Designing a nanobody against a GyrI-like domain-containing protein from Dyadobacter

Target sequence: MTTEPKIEFLEAEPYVAIRQKVSMAEIPTVLPPLISEVFIWMGKENIEGNGAPFFRYLSMDEHSNLIVDVGVPTKTKVNGDNRIISRAFPEGDYAVLTFTGDYKNLRQAHISLDEWIIQNGYKDRGVMDDGELVGCRVELYVSDPAAEPEPEKWVTELCILIEKA

Starting nanobody, numbered sequentially along the chain: QVQLVESGGGLVQAGGSLRLSCAASGSSLSNYTMGWYRQAPGKQRELVAAIKWGGIINYADSVKGRFTISRDNAKNTVYLQMNSLKPGDTAVYYCNLKRYRLGRSTDYWGQGTQVTVSS

Here is the predicted structure of the unmutated complex.
Amino acid sequence: MTTEPKIEFLEAEPYVAIRQKVSMAEIPTVLPPLISEVFIWMGKENIEGNGAPFFRYLSMDEHSNLIVDVGVPTKTKVNGDNRIISRAFPEGDYAVLTFTGDYKNLRQAHISLDEWIIQNGYKDRGVMDDGELVGCRVELYVSDPAAEPEPEKWVTELCILIEKA
Amino acid sequence: QVQLVESGGGLVQAGGSLRLSCAASGSSLSNYTMGWYRQAPGKQRELVAAIKWGGIINYADSVKGRFTISRDNAKNTVYLQMNSLKPGDTAVYYCNLKRYRLGRSTDYWGQGTQVTVSS
Repeated sequence: MTTEPKIEFLEAEPYVAIRQKVSMAEIPTVLPPLISEVFIWMGKENIEGNGAPFFRYLSMDEHSNLIVDVGVPTKTKVNGDNRIISRAFPEGDYAVLTFTGDYKNLRQAHISLDEWIIQNGYKDRGVMDDGELVGCRVELYVSDPAAEPEPEKWVTELCILIEKA
Repeated sequence: QVQLVESGGGLVQAGGSLRLSCAASGSSLSNYTMGWYRQAPGKQRELVAAIKWGGIINYADSVKGRFTISRDNAKNTVYLQMNSLKPGDTAVYYCNLKRYRLGRSTDYWGQGTQVTVSS
């Protein structure tokens, strides 16, 4: 089940993350444990989070490998280390949709949001990151799966940085 | 609509214990960061304890080792066990649920329950 998409202007928001290269098939096994690793690091560094964990999809190469930031928003910008990076969600207009259901159905939610973006005269906006043009497509995991055993009740927010086409 | 019902406050001697409860209705607790805040007269509201995504728990330094936050998902209830109470713990204690969205959040607050610790 999805909400009707809308456009919201969001200010830049800092986060810490592990940047991971993965194939589509590896996402369910490789990325979720990284969330715990980020939280453990934040605890050691006494860094307060400012939201639920997320995946930010930055790019996909010619072999269908994805570059993903697995992270947690922070109240203020902080320094990372050799493994935890410090970045920010870019300021700008985002297409936003809330999805309720099992993660296996997130692909269809992304497709629906992409169609809506195009139909309303928008496209994904790229931004520069260390000389690379990358996107900002975010899955924000509002529901904590450890506290909600029924996958059909999981709430996920999708946010895509956009611009006029 | 999220509604919060707090209980368990009262008067207690220094060194004693109290257990606060906050029962939630109208939504599953899995969608929220849950916490307890307190406010003493003339002071700003301060975080006491929170259960964050993934079961990660944070305590204020002043209560570490004495207070324990927990949750019972089946009863949709969050608890604060307060041991070794000190007069400085005297305050109104508020249950808080916070839902995060990218770049913004929504807070829900209980009405508060008074905790008074006498010497």

Every structure and binding outcome here is an in silico prediction, not a measurement.

Problem: In your view, is G54D a gain or a loss for binding?

Solution: Seemingly a large loss, as modelled. The binder's G54, in CDR2, makes a backbone hydrogen bond to the target's D144, and the variant has no reliable pose. Aspartate may repel D144, or any side chain may crowd this spot. The starting design remains the incumbent, the best so far.

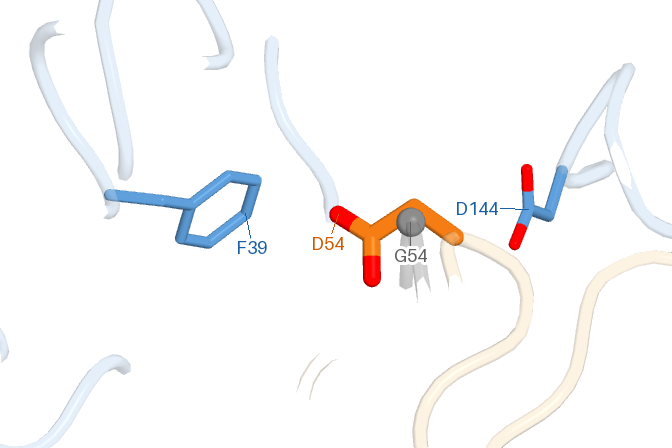
G54D overlaid on the earlier pose near target F39 and D144, with the old side chain gray, the new one orange and target residues blue. Dashes in these pictures mark polar contacts in a single prediction; the description keeps to bonds found in a majority of the models.

Problem: What is the likely effect of S30E?

Solution: Likely a large loss in binding. In CDR1, S30 shares a backbone hydrogen bond with target D144 and rests against A147. With glutamate, the model cannot place the binder confidently. A longer, negative side chain plausibly suits this acidic target loop poorly, so serine stays.

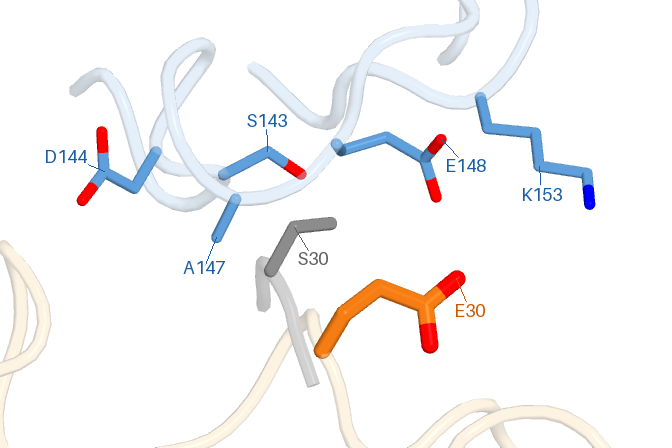
S30E near target D144, A147 and E148.

Problem: Does the N31Y variant bind the target more tightly than the incumbent?

Solution: No, predicted binding is much weaker. N31, also in CDR1, hydrogen-bonds to target S143, whereas the tyrosine variant finds no dependable pose. The ring may be too bulky to stand in for a short amide, and the incumbent is unchanged.

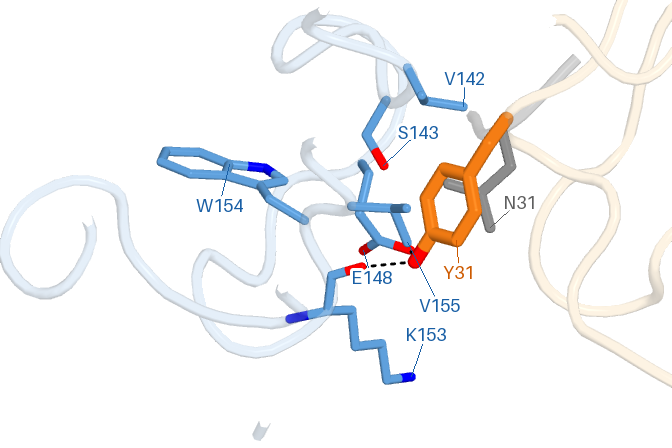
N31Y near target V142, S143 and V155.

Problem: Is binding preserved in the M34V variant?

Solution: Preserved and improved, by prediction. Neither methionine nor valine at this CDR1 position keeps steady contact with the target, and the binder's W53 even loses its contact with target I35. The contacts do not explain the gain, though a compact, branched side chain might support the loop from within. M34V is carried forward.

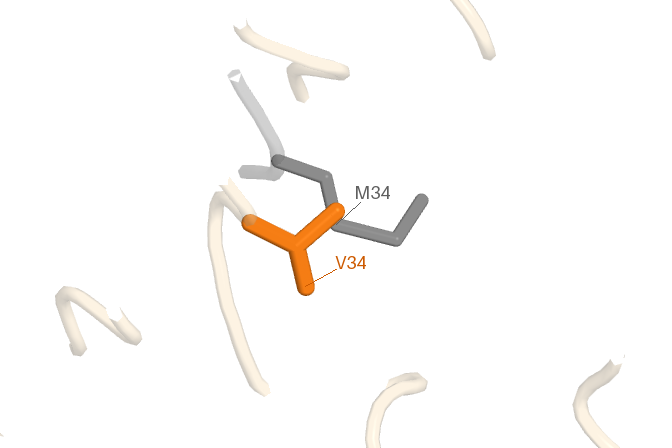
M34V, with no target residue close enough to draw.

Problem: With V34 in place, is N31Y affinity-enhancing, affinity-reducing or affinity-neutral?

Solution: Strongly affinity-reducing in the model. N31 hydrogen-bonds to target S143 and touches V155; tyrosine lies against V142 and V155 but gives up that bond. The binder's S30 loses its hold on D144 and A147, W53 trades a bond to the S143 backbone for one to V142, and Y100 gains contact with A52. The ring seems to disturb a polar network worth more than the added packing. Asparagine stays.

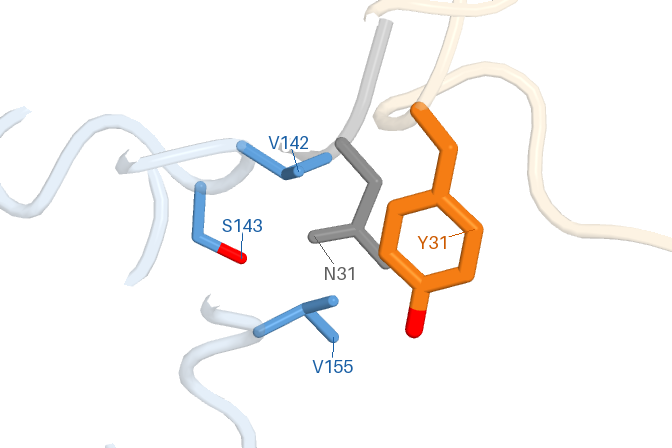
N31Y near target V142, S143 and V155.

Problem: Would you call W53M a gain or a loss for binding?

Solution: Seemingly a large predicted loss. W53 in CDR2 nestles among target F39, A52, P53, S143, D144 and P145 and hydrogen-bonds to the backbone of Y141 and S143. The methionine variant has no trustworthy pose. Methionine is hydrophobic too, but lacks the broad ring and its hydrogen-bond donor, which probably anchor this loop. Tryptophan is kept.

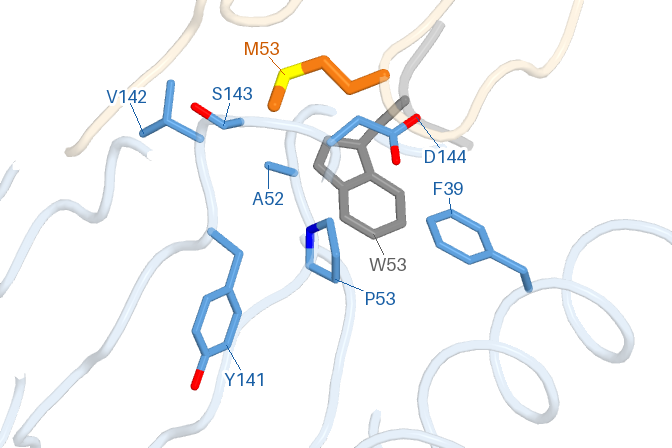
W53M overlaid on the earlier pose near target F39, P53, Y141 and S143.

Problem: What is Y32F likely to do?

Solution: It likely brings a gain in binding. This CDR1 position makes no lasting target contact with or without its hydroxyl, but the binder's W53 regains contact with target I35. Any benefit is presumably indirect, perhaps through how the loops settle. The incumbent becomes Y32F/M34V.

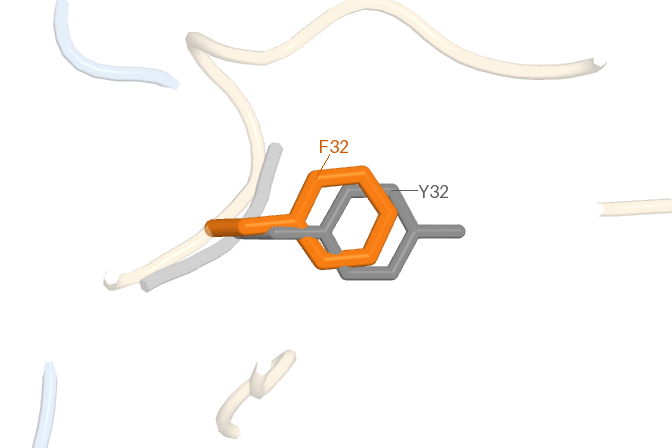
Y32F, with no target residue close enough to draw.

Problem: Does G103H give tighter binding than the incumbent has?

Solution: No, computed binding is far weaker. G103 in CDR3 makes a backbone hydrogen bond to target E13. Histidine keeps it and adds packing against E11 and E13, but the binder's neighbouring L102 loses contact with target V138. A side chain here may shift a loop that depends on glycine's flexibility. The replacement is dropped.

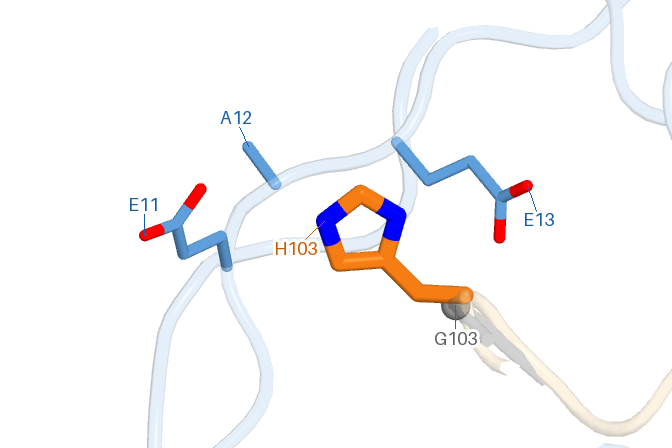
G103H near target E11, A12 and E13.

Problem: Does the R104N variant preserve binding?

Solution: No, it is predicted to be greatly reduced. R104 in CDR3 forms salt bridges with target E8 and E157 and lies against L10. Asparagine holds none of these contacts, probably because it is too short and carries no charge. Arginine remains.

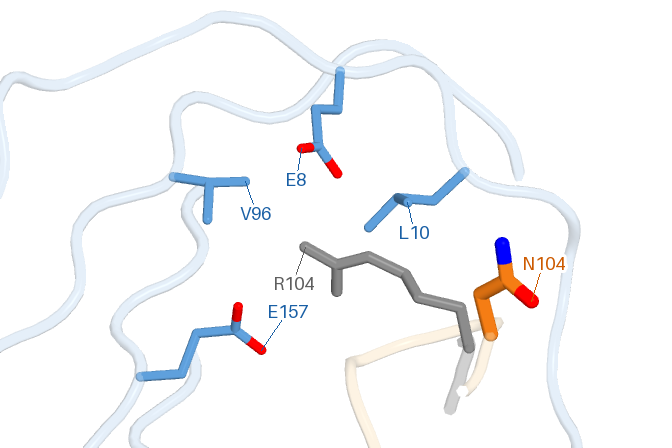
R104N near target E8, L10 and E157.

Problem: How would you categorise R99Y: affinity-enhancing, affinity-reducing or affinity-neutral?

Solution: Affinity-enhancing, as computed. R99 in CDR3 only grazes target V142, while tyrosine packs against it. An aromatic face is plausibly a better partner for valine than a flexible, charged chain with no salt bridge to the target. The incumbent is now Y32F/M34V/R99Y.

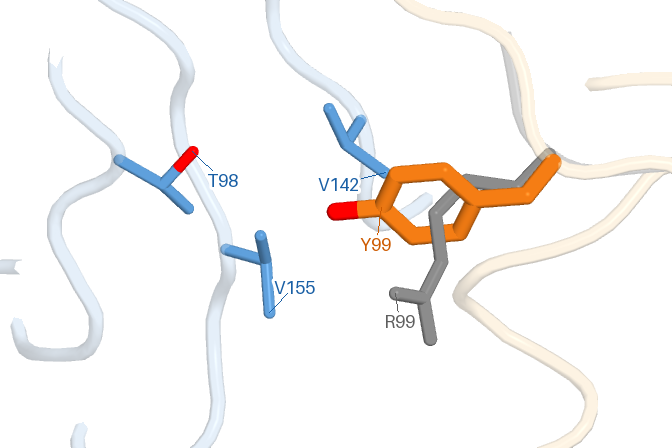
R99Y near target T98, V142 and V155.

Problem: Is G103R, in your view, a gain or a loss for binding?

Solution: Seemingly a large loss in the model. Arginine retains glycine's backbone bond to target E13, packs against E11 and E13, and bonds to the A12 backbone. Meanwhile the binder's L102 exchanges contact with target L10 for L140. As with histidine, the extra contacts come with a change in how L102 sits, which suggests that this turn needs glycine. G103 stays.

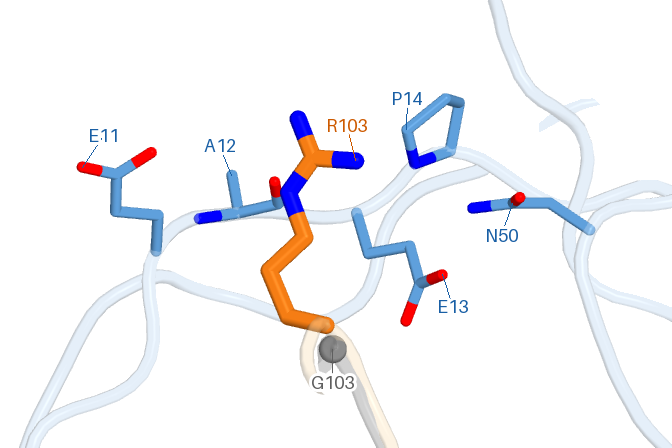
G103R near target E11, A12 and E13.

Problem: What effect is Y100E likely to have?

Solution: Likely no real change in binding. Y100 in CDR3 rests on target N50 and G51. Glutamate touches only G51, and the binder's R101 loses its salt bridge to target E157. The ring appears dispensable, although the contacts do not show why losing that bridge costs so little. The incumbent keeps tyrosine.

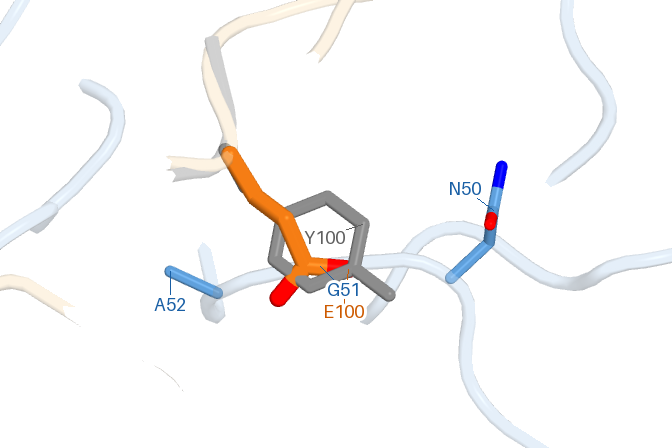
Y100E near target N50, G51 and A52.

Problem: Does the R101K variant hold the target more tightly than the incumbent?

Solution: No, modelled binding is much weaker. R101 in CDR3 bridges to target E8 and E157, despite the like charge of K6 nearby. Lysine still touches E157 but bridges only to E8. The binder's L102 loses its backbone bond to E157, W53 loses packing with S143, and R104 comes near K6. New contacts from binder Y99 to E157 and L102 to Y94 do not compensate. Arginine's broad, forked tip probably spans the two acids better, and it is retained.

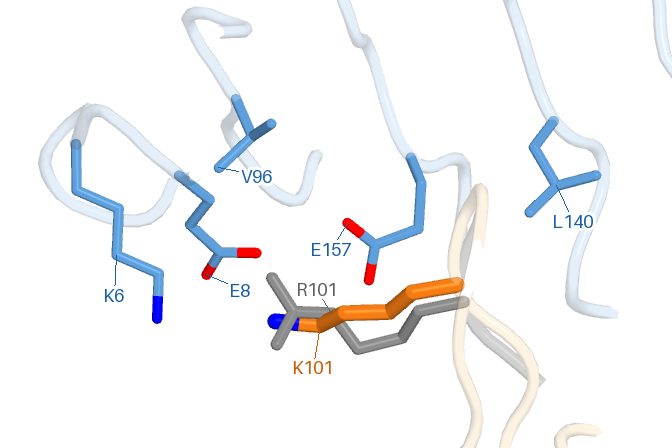
R101K near target K6, E8 and E157.

Problem: Is binding preserved with G54N?

Solution: No, the prediction is a steep reduction. Where glycine bonds through its backbone to target D144, asparagine leaves the binder without a credible pose. Since this neutral residue fares like aspartate, repulsion cannot be the whole explanation; limited room or a backbone shape favoring glycine would fit both. G54 is kept.

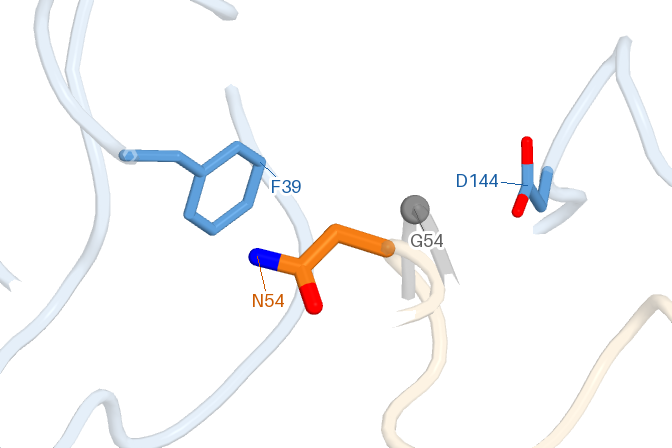
G54N overlaid on the earlier pose near target F39 and D144.

Problem: Is R104Y affinity-enhancing, affinity-reducing or affinity-neutral?

Solution: Predicted to be strongly affinity-reducing. Tyrosine keeps arginine's contact with target L10 but forms neither salt bridge. The binder's R101 moves away from K6 and also loses its bridge to E8 and its packing on E157. Binder Y99 gains a bond to E157 and L102 touches Y94, to little avail. Together with R104N, this suggests that the position needs positive charge as well as reach. The incumbent stands.

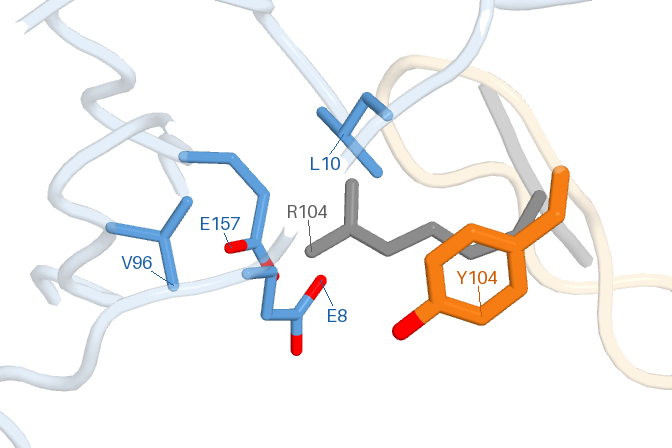
R104Y near target E8, L10 and E157.

Problem: Would you judge R101D a gain or a loss for binding?

Solution: Seemingly a large loss in predicted binding. Aspartate gives up arginine's bridges to target E8 and E157 and puts a negative charge beside E157. The binder's L102 gains contact with Y94, while R104 approaches the positive K6. Lost attraction and new repulsion probably both contribute, and arginine stays.

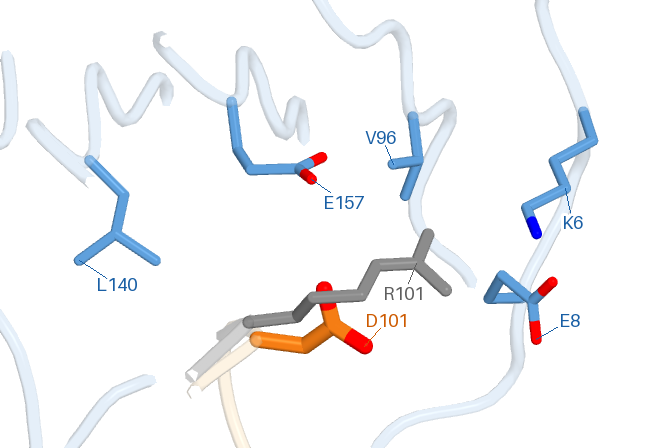
R101D near target K6, E8 and E157.

The best design overall is Y32F/M34V/R99Y, with a confidently modelled interface and much better predicted binding than the start.

Final sequence: QVQLVESGGGLVQAGGSLRLSCAASGSSLSNFTVGWYRQAPGKQRELVAAIKWGGIINYADSVKGRFTISRDNAKNTVYLQMNSLKPGDTAVYYCNLKYYRLGRSTDYWGQGTQVTVSS

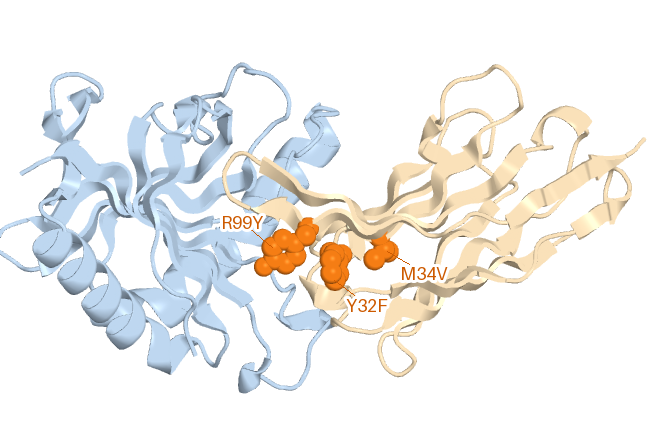
The whole final complex, with the target pale blue, the binder pale orange and the side chains that differ from the start as orange spheres.

The predictions favor a binder that grips two parts of this target. Around target F39, P53 and the stretch from Y141 to E148, they favor tryptophan at binder position 53, glycine at 54, and small polar residues at 30 and 31 that preserve hydrogen bonds to D144 and S143. The final model also pairs binder S28 with target E148, K52 with E48 and I56 with F39, though none of these is tested by replacement.

At the target's acidic E8 and E157, the predictions favor arginine at both binder positions 101 and 104. Between them, L102, itself never varied, lies against target L10, F89, V138 and C159, and glycine is preferred at 103. Tyrosine at binder position 99 suits target V142, while position 100 tolerates glutamate. Phenylalanine at 32 and valine at 34 help without steady target contact.

The modelled results argue against adding side chains at either glycine, introducing acid at 30 or bulk at 31, shrinking W53, or replacing the paired arginines, even with lysine at 101. Extra contacts are no guarantee of better predicted binding when they disturb the ones already there.